The nanobody covers a largely helical face of an acyl carrier protein from Actinomycetes. This surface combines leucine and valine side chains with an exposed serine, a loop histidine and several charged residues. All structures here are computer models, and the effect of each change on binding is predicted from them, not measured.

Target sequence: MWDEPFEQLLRKHLSLLEDGDVITAETSLRDFGLDSLGVVELLSSLEQTYGVRFVDDALHLDNFATPGVLWDTLAAMRSPAG

Starting nanobody sequence: QVQLQESGGGLVQAGGSLRLSCAASGSSIIFDVMDWDRQAPGKQRELVATIYSEGLKLYADSVKGRFTISRDNAKNTVYLQMNSLKPEDTAVYYCNAGNREYNSGNPAYWGQGTQVTVSS

A model of the two together, with the target as the first chain:
């Protein structure tokens, strides 16, 4: 669903996630340790890694609720510029 | 010995407005992040709005367009302007504050909460 750099960034910022845990599109990021400081750090890391800037509709707390929603938000910003 | 004190809660009719304040005392530190959370009876605590020292603001979808978070760093105070209130906004509202150096997933400081009740 998402690429390996995205997976690695999630694991880095999910402090309560254990090595054997599986991250799914429905995993609650907050339940696995993503607090408000973690949100801004993850947001910054995503901007740096993917060359995007979170603006307007992308700047919603709900976009950081699950990996599925966050990845869809990120993918929308990287395309559909053709 | 940082202490957070919320105020401004109360009873209001649907469609009304309230302004919550949260003052931090016991430190002159400018916090990297200050938040408003809320907890309705029988529900889990929910992050409603957050504001960072650099000025970035984030909102939950349920309150975007109706609530505005702001901060006054000189007073170490965060505000939540709540407009167009709905009965589903009824909850105890908590503020909290943290710094990047404590990136452990735990808020460093929490207030006691202020009750907001929106009647239909």
């Amino acid at each position: 669903m998402w690429d390996e750099p995205f997976e690695q960034l999630l694991r880095k910022h999910l402090s309560l996630l254990e090595d054997g845990d599986v991250i799914t599109a429905e995993t609650s990021l907050r339940d696995f340790g993503l607090d408000s400081l973690g949100v801004v750090e993850l947001l910054s890391s995503l901007e740096q890694t993917y060359g995007v800037r979170f603006v307007d509709d992308a700047l919603h707390l709900d976009n950081f609720a699950t990996p599925g929603v966050l990845w869809d938000t990120l993918a929308a910003m990287r395309s559909p510029a053709g | 010995q940082v202490q957070l004190q919320e105020s401004g809660g109360g009873l209001v009719q649907a469609g009304g407005s309230l302004r919550l304040s949260c003052a931090a005392s016991g430190s002159s530190i400018i916090f990297d992040v200050m938040d408003w959370d809320r907890q309705a009876p029988g529900k889990q605590r929910e992050l409603v709005a957050t504001i960072y020292s650099e000025g970035l603001k984030l909102y939950a979808d349920s309150v975007k367009g109706r609530f505005t978070i702001s901060r006054d760093n000189a007073k170490n105070t965060v505000y939540l302007q709540m407009n167009s209130l709905k009965p589903e906004d009824t909850a105890v509202y908590y503020c909290n504050a943290g710094n990047r150096e404590y990136n452990s997933g735990n808020p460093a400081y929490w207030g006691q909460g202020t009750q907001v009740t929106v009647s239909s």

Residues are numbered sequentially along each chain, not by an antibody scheme. At the start, the binder's first complementarity-determining region (CDR1) meets target Ser36 and Leu37, while CDR2 lies against Ser36, Val40, Leu59 and Leu61. The framework reaches target Arg30 and the stretch from His60 to Asp62. Each candidate is compared with its parent sequence, the best design up to that point.

## Candidate 1: positions 57 and 98

Lys57→Ala in CDR2 and Gly98→Leu in CDR3 are together expected to enhance affinity. Gly98 only grazes target Leu37, whereas Leu98 packs against it, and binder Asp32 also gains contact with that leucine. Position 57 has no stable partner before or after. Covering an exposed hydrophobic side chain is the likelier source of the gain, although neither change is tested alone. Both enter the parent sequence.

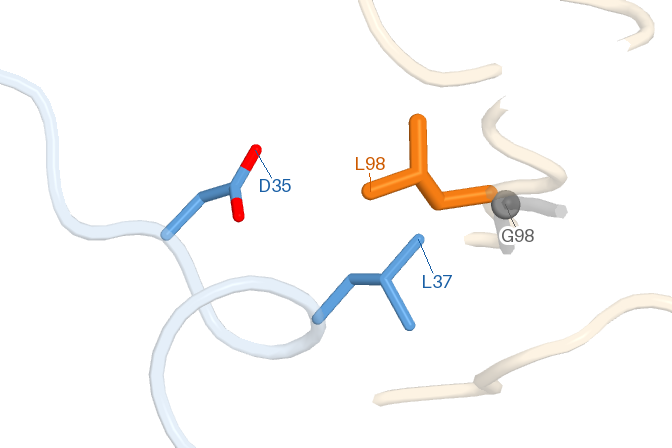
Gly98→Leu near target Asp35 and Leu37, with the old side chain in gray, the new one in orange and target residues in blue. Only one of the repeated predictions is pictured each time, with dashes for its possible hydrogen bonds; the text follows the consensus of the predictions, so the two can differ.

## Candidate 2: position 58

Leu58→Ser in CDR2 is expected to reduce affinity sharply. The parent's leucine rests against target Leu59 and Leu61, and the variant cannot be placed reliably on the target. A short, polar serine probably leaves this hydrophobic patch uncovered. Leu58 stays.

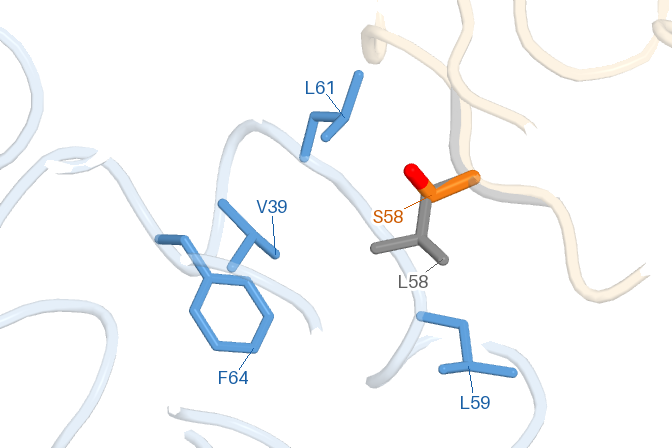
Leu58→Ser, overlaid on the parent's pose, with target Val39, Leu59, Leu61 and Phe64.

## Candidate 3: positions 33, 50, 56 and 98

The combination of Val33→Ile, Thr50→Ile, Leu56→Phe and Leu98→Ile is expected to reduce affinity and is dropped. In the parent, CDR1's Val33 touches target Ser36 and Leu37, CDR2's Thr50 and Leu56 meet target Leu61 and Leu59 respectively, and Leu98 covers target Leu37. The replacements are all hydrophobic, so added bulk or different branching may be the trouble, but no dependable pose emerges to show where.

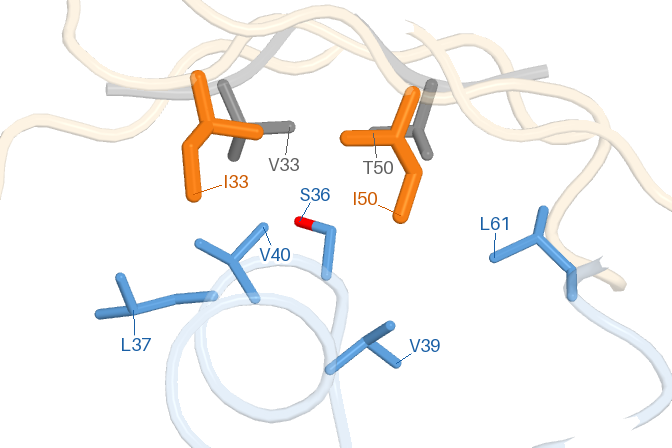
Val33→Ile and Thr50→Ile beside target Ser36, Leu37, Val39, Val40 and Leu61.

## Candidate 4: positions 35, 52, 98 and 100

With Asp35→Phe, Tyr52→Trp, Leu98→Ala and Arg100→Gly, predicted affinity is greatly reduced. Phenylalanine cannot keep the hydrogen bond from binder Asp35 to target Ser36, nor glycine the salt bridge from Arg100 to target Glu41. Alanine offers target Leu37 less surface, and tryptophan adds bulk by target Ser36 and Val40. Any of these could explain why the modelled binding mode is uncertain. None is kept.

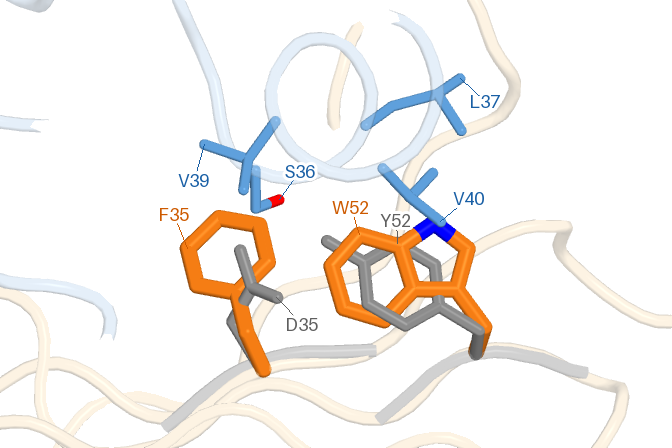
Tyr52→Trp and Asp35→Phe, superimposed on the parent's pose, with target Ser36, Leu37, Val39 and Val40.

## Candidate 5: position 98

Leu98→Arg alone is expected to reduce affinity severely, so the leucine remains. Its packing against target Leu37 gives way to a model with no well-defined placement. Burying arginine's charge against a nonpolar side chain is costly, which plausibly explains the loss even with the target's acidic Asp35 nearby.

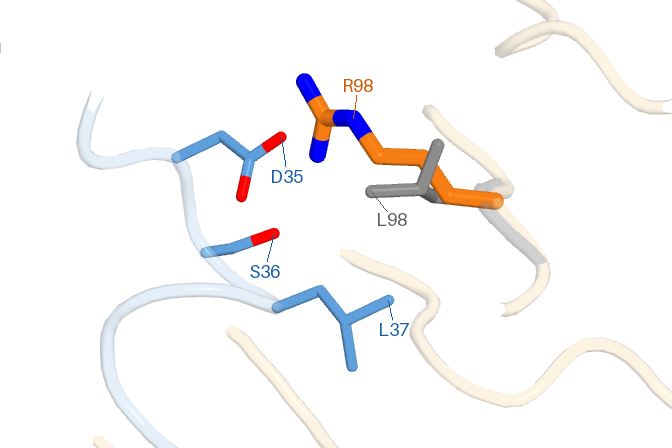
Leu98→Arg, laid over the parent's pose, near target Asp35, Ser36 and Leu37.

## Candidate 6: position 33

For Val33→Arg in CDR1, the prediction is a large reduction in affinity. Valine fits against target Ser36 and Leu37, while the arginine variant finds no convincing orientation. The site probably lacks room for a long, charged side chain, and the parent keeps Val33.

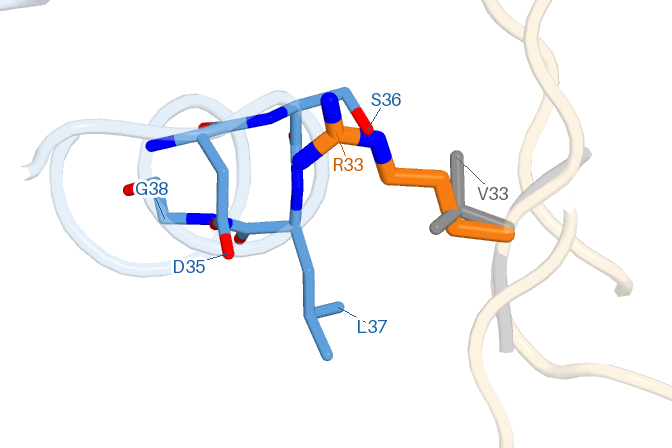
Val33→Arg, overlaid on the parent's pose, beside target Asp35, Ser36, Leu37 and Gly38.

## Candidate 7: position 52

Tyr52→Asn in CDR2 is expected to enhance affinity greatly. Tyrosine contacts target Ser36 and Val40 and hydrogen-bonds to the Ser36 backbone, whereas asparagine keeps only the Val40 contact. However, binder Val33 now reaches target Val40, and binder Leu58 reaches target Leu43. Removing the ring appears to let these neighbours settle closer, a benefit that can outweigh a lost hydrogen bond. Asn52 joins the parent sequence.

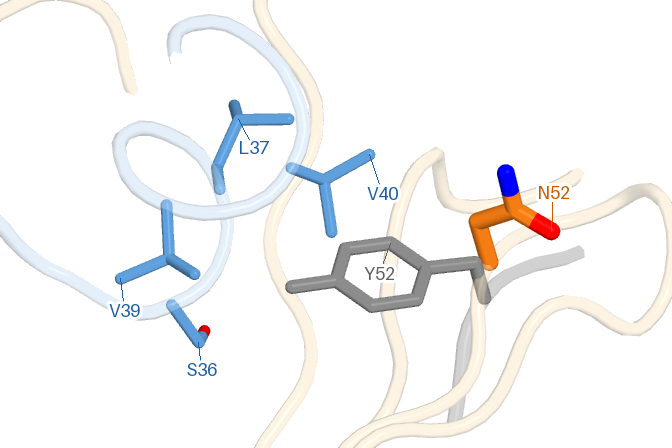
Tyr52→Asn with target Ser36, Leu37, Val39 and Val40.

## Candidate 8: positions 58 and 98

Pairing Leu58→Glu with Leu98→Gly is expected to reduce affinity steeply. The parent's Leu58 now nestles among target Leu43, Leu59, Leu61 and Phe64, and Leu98 lies against target Asp35 and Leu37. The variant has no trustworthy pose, perhaps because it puts a charge in the first patch while uncovering the second. Both leucines stay.

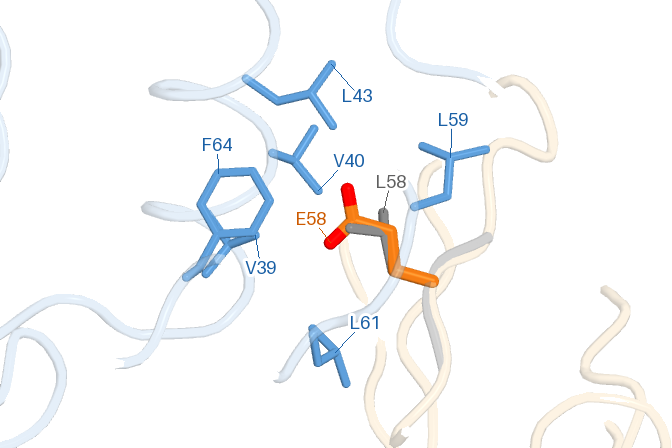
Leu58→Glu, superimposed on the parent's pose, among target Leu43, Leu59, Leu61 and Phe64.

## Candidate 9: position 58

Leu58→Gly greatly reduces predicted affinity and is discarded. Glycine has no side chain to offer target Leu43, Leu59, Leu61 and Phe64, and the binder's placement becomes uncertain. Taken with the serine and glutamate variants, this suggests that position 58 needs nonpolar bulk.

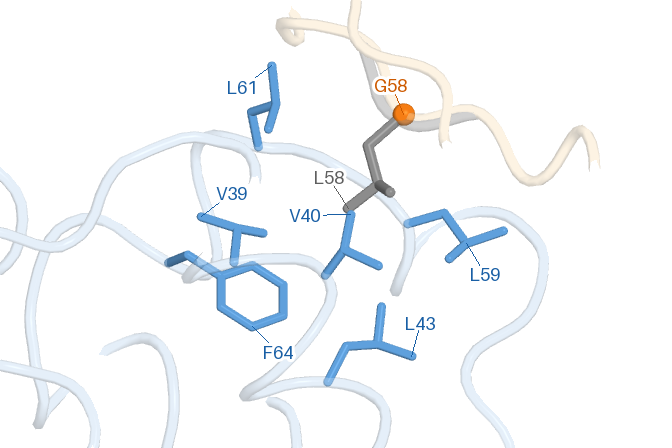
Leu58→Gly, laid over the parent's pose, facing target Leu43, Leu59, Leu61 and Phe64.

## Candidate 10: position 57

Ala57→Val is expected to leave affinity essentially unchanged. Alanine only brushes target Leu59, and valine makes no lasting contact, so this side chain seems to matter little. Binder Asp61 gains a contact with target Asp62, without evident benefit. Ala57 is retained.

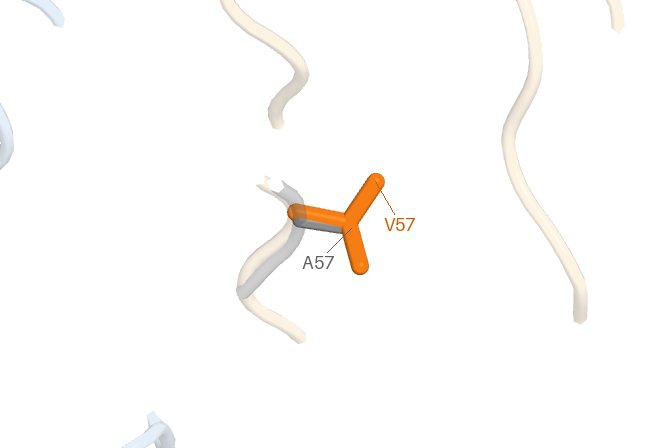
Ala57→Val, with no target residue near enough to be drawn.

## Candidate 11: positions 35, 59, 98 and 99

Together, Asp35→Gln, Tyr59→Met, Leu98→Arg and Asn99→Met are expected to reduce affinity strongly. In the parent, Asp35 hydrogen-bonds to target Ser36, the Tyr59 backbone pairs with that of target Leu61, and Asn99 skims target Leu37. No reliable model shows which contacts survive. Arg98, already unfavorable alone in an earlier parent, could account for the loss, so little can be inferred about its companions. The set is rejected.

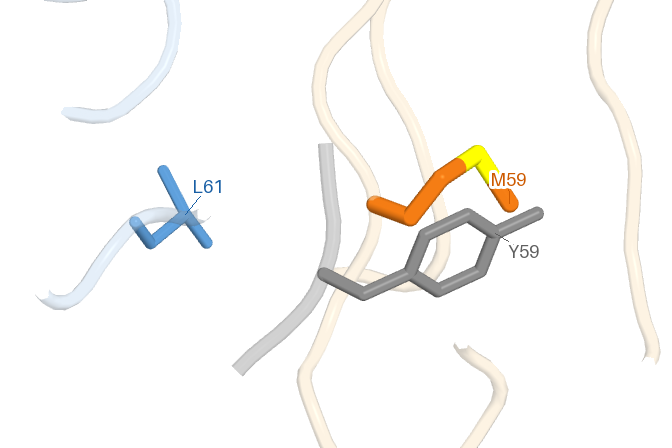
Tyr59→Met next to target Leu61.

## Candidate 12: positions 35, 52, 56 and 100

Asp35→Glu, Asn52→Phe, Leu56→Arg and Arg100→Leu jointly reduce expected affinity. The binder shifts and makes new contacts. Glu35 hydrogen-bonds to target Ser36 and the Leu37 backbone, and Phe52 spans target Val40 and Leu43. Arg56 forms a salt bridge with target Glu47 but approaches the like-charged target Arg53, which pairs with binder Glu54.

Meanwhile, Leu100 gives up the salt bridge to target Glu41, and binder Asp32 and Val33 both leave target Leu37. The new contacts apparently fail to repay these losses, and the parent stands.

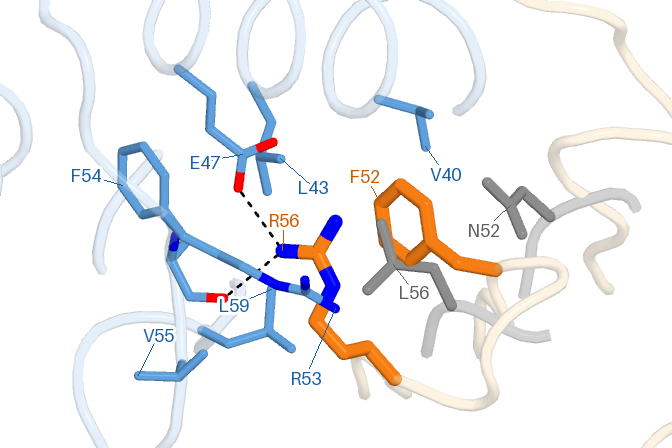
Leu56→Arg and Asn52→Phe with target Val40, Leu43, Glu47, Arg53, Phe54 and Leu59.

## Candidate 13: positions 57, 98, 99 and 100

When Ala57→Trp, Leu98→Thr, Asn99→Met and Arg100→His are combined, affinity is expected to fall sharply. The parent's residues 57 and 99 hardly meet the target, so the other changes are likelier causes. Threonine offers target Leu37 less hydrophobic surface, and the shorter, mostly neutral histidine is a weaker partner for target Glu41. Without a clear pose, this remains an inference. Nothing carries forward.

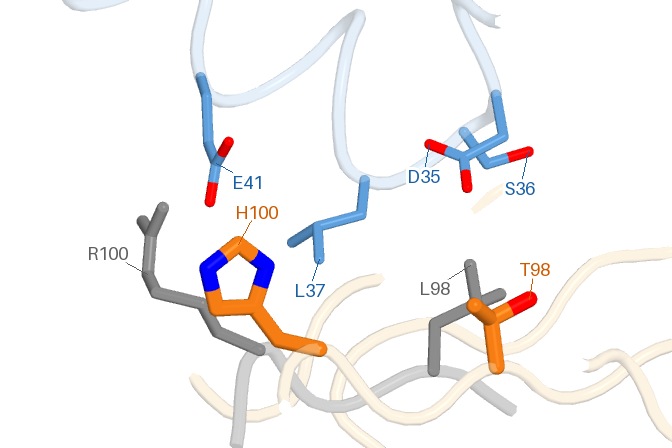
Arg100→His and Leu98→Thr near target Asp35, Ser36, Leu37 and Glu41.

## Candidate 14: positions 99, 105, 106 and 108

The CDR3 changes Asn99→Arg, Gly105→Pro, Asn106→Thr and Ala108→Ser are expected to enhance affinity. The contacts do not explain why. Position 99 still only grazes target Leu37, Thr106 now does likewise, and positions 105 and 108 have no stable partner. Elsewhere, binder Asp61 gains contact with target Asp62. Proline in place of glycine may stiffen the loop, but no single change can be credited. All four enter the parent sequence.

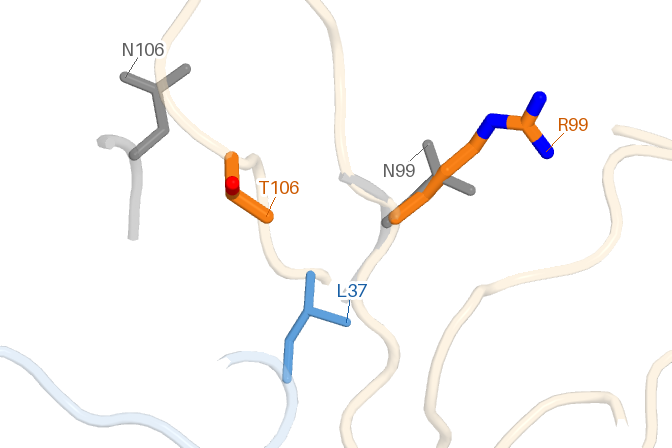
Asn99→Arg and Asn106→Thr near target Leu37.

## Candidate 15: positions 32, 50, 59 and 100

With Asp32→Val, Thr50→Met, Tyr59→Leu and Arg100→Lys, reduced affinity is predicted. Val32 still meets target Leu37, Leu59 keeps the backbone hydrogen bond to target Leu61, and Met50 adds packing against target Ser36, Val39 and Leu61. Lys100 preserves the salt bridge to target Glu41, but positions 98 and 100 both lose their packing against target Leu37. That loss may outweigh the gains, and the changes are set aside.

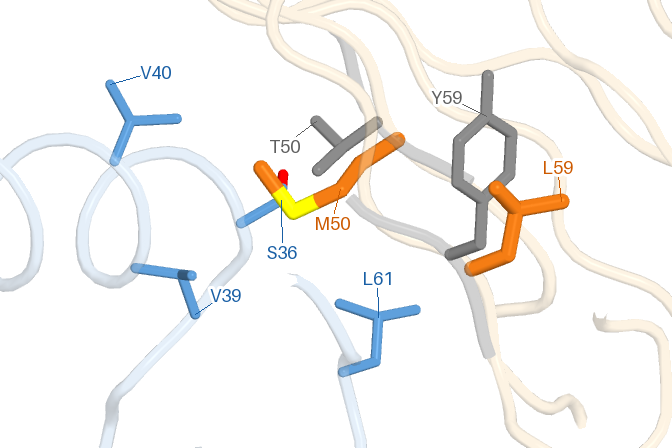
Thr50→Met and Tyr59→Leu with target Ser36, Val39, Val40 and Leu61.

## Candidate 16: positions 53 and 103

Ser53→Thr in CDR2 and Asn103→Asp in CDR3 are predicted to be about neutral for affinity. Neither position engages the target consistently, before or after, which probably explains the tolerance. Binder Asn52 loses contact with target Val40 at no apparent cost. The parent is unchanged.

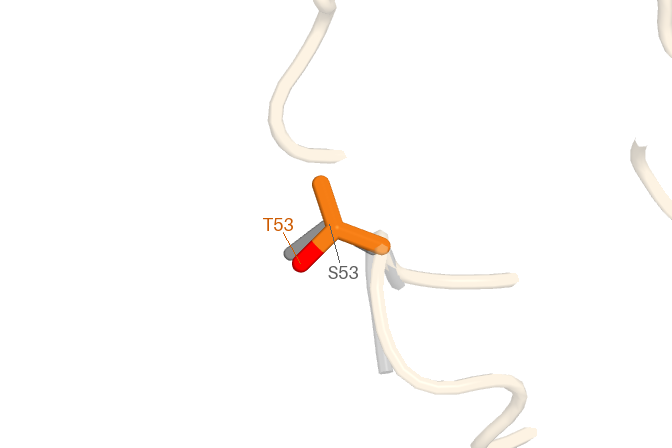
Ser53→Thr, with no target residue close enough to appear.

## Candidate 17: positions 33, 59, 100 and 106

Val33→Ala, Tyr59→Asn, Arg100→Lys and Thr106→Met are expected to reduce affinity by a wide margin. Ala33 keeps target Leu37 but no longer reaches Ser36 or Val40. The backbone bond at binder position 59 and the salt bridge at 100 persist. Met106 settles against target Leu37 while binder Leu98 leaves it. Binder Leu56 also parts from target Leu59, and binder Asp61 loses its hydrogen bond to target His60. The interface seems to loosen broadly, with no single cause isolated, and the candidate is dropped.

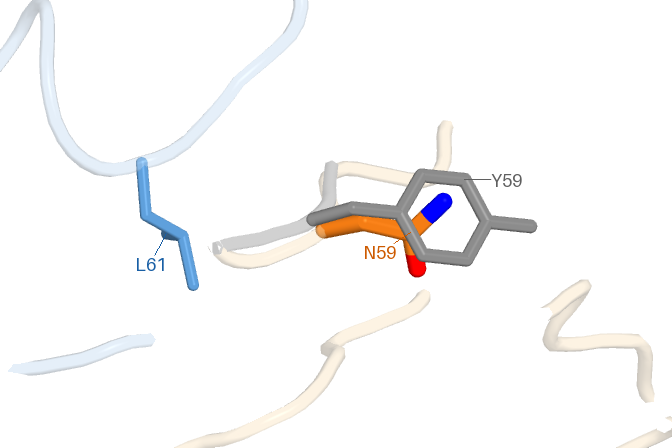
Tyr59→Asn beside target Leu61.

## Candidate 18: position 101

Glu101→Leu in CDR3 makes no clear difference to expected affinity. Neither side chain holds a contact with the target, so the added hydrophobic surface presumably has nothing to cover. Glu101 stays.

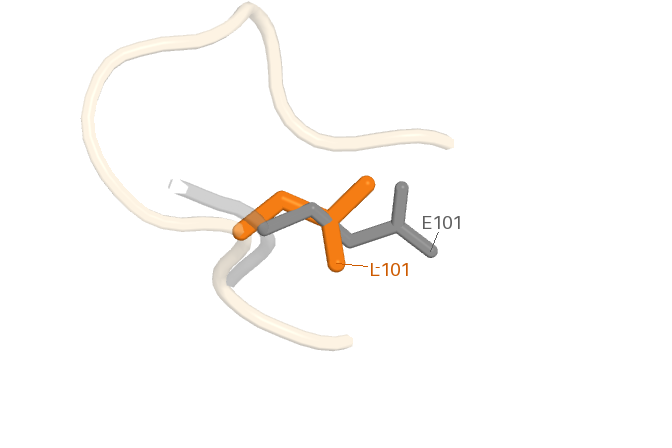
Glu101→Leu, with no target residue within drawing distance.

## What the predictions favor

The best design is candidate 14, which is expected to have greatly enhanced affinity over the start, although its modelled interface carries only moderate confidence. It contains Tyr52→Asn, Lys57→Ala, Gly98→Leu, Asn99→Arg, Gly105→Pro, Asn106→Thr and Ala108→Ser.

Final nanobody sequence: QVQLQESGGGLVQAGGSLRLSCAASGSSIIFDVMDWDRQAPGKQRELVATINSEGLALYADSVKGRFTISRDNAKNTVYLQMNSLKPEDTAVYYCNALRREYNSPTPSYWGQGTQVTVSS

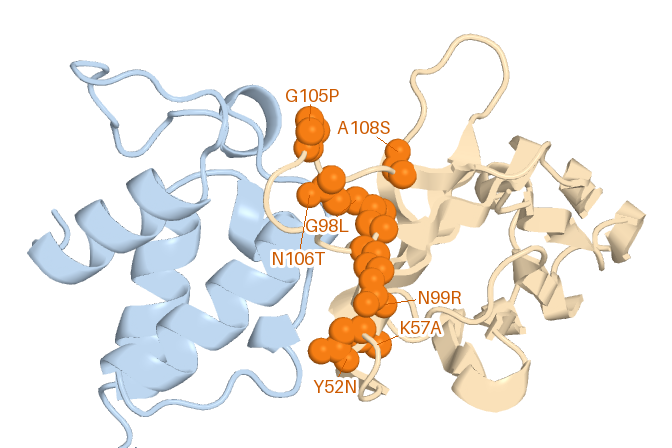
The whole final complex, with the target in pale blue, the binder in pale orange and side chains that differ from the start as orange spheres.

The predictions favor close-fitting nonpolar cover for two patches of the target. Binder Leu58, flanked by Leu56, fills the patch formed by target Leu43, Leu59, Leu61 and Phe64. Binder Val33 and Leu98 cover the patch around target Leu37, helped by Asp32 and Arg100. At binder position 52, over target Val40, a compact asparagine is preferred to tyrosine, and neither candidate with another aromatic ring there fares well.

The favored design also keeps hydrogen bonds from binder Asp35 to target Ser36, from binder Asp61 to target His60, and between the backbones of binder Tyr59 and target Leu61, as well as the salt bridge from binder Arg100 to target Glu41. None of these binder residues is changed alone, so their individual worth is less certain.

The models argue against tiny or polar side chains at binder position 58, against arginine at 33 or 98, and against combinations that gain contacts elsewhere while pulling Val33 or Leu98 away from target Leu37.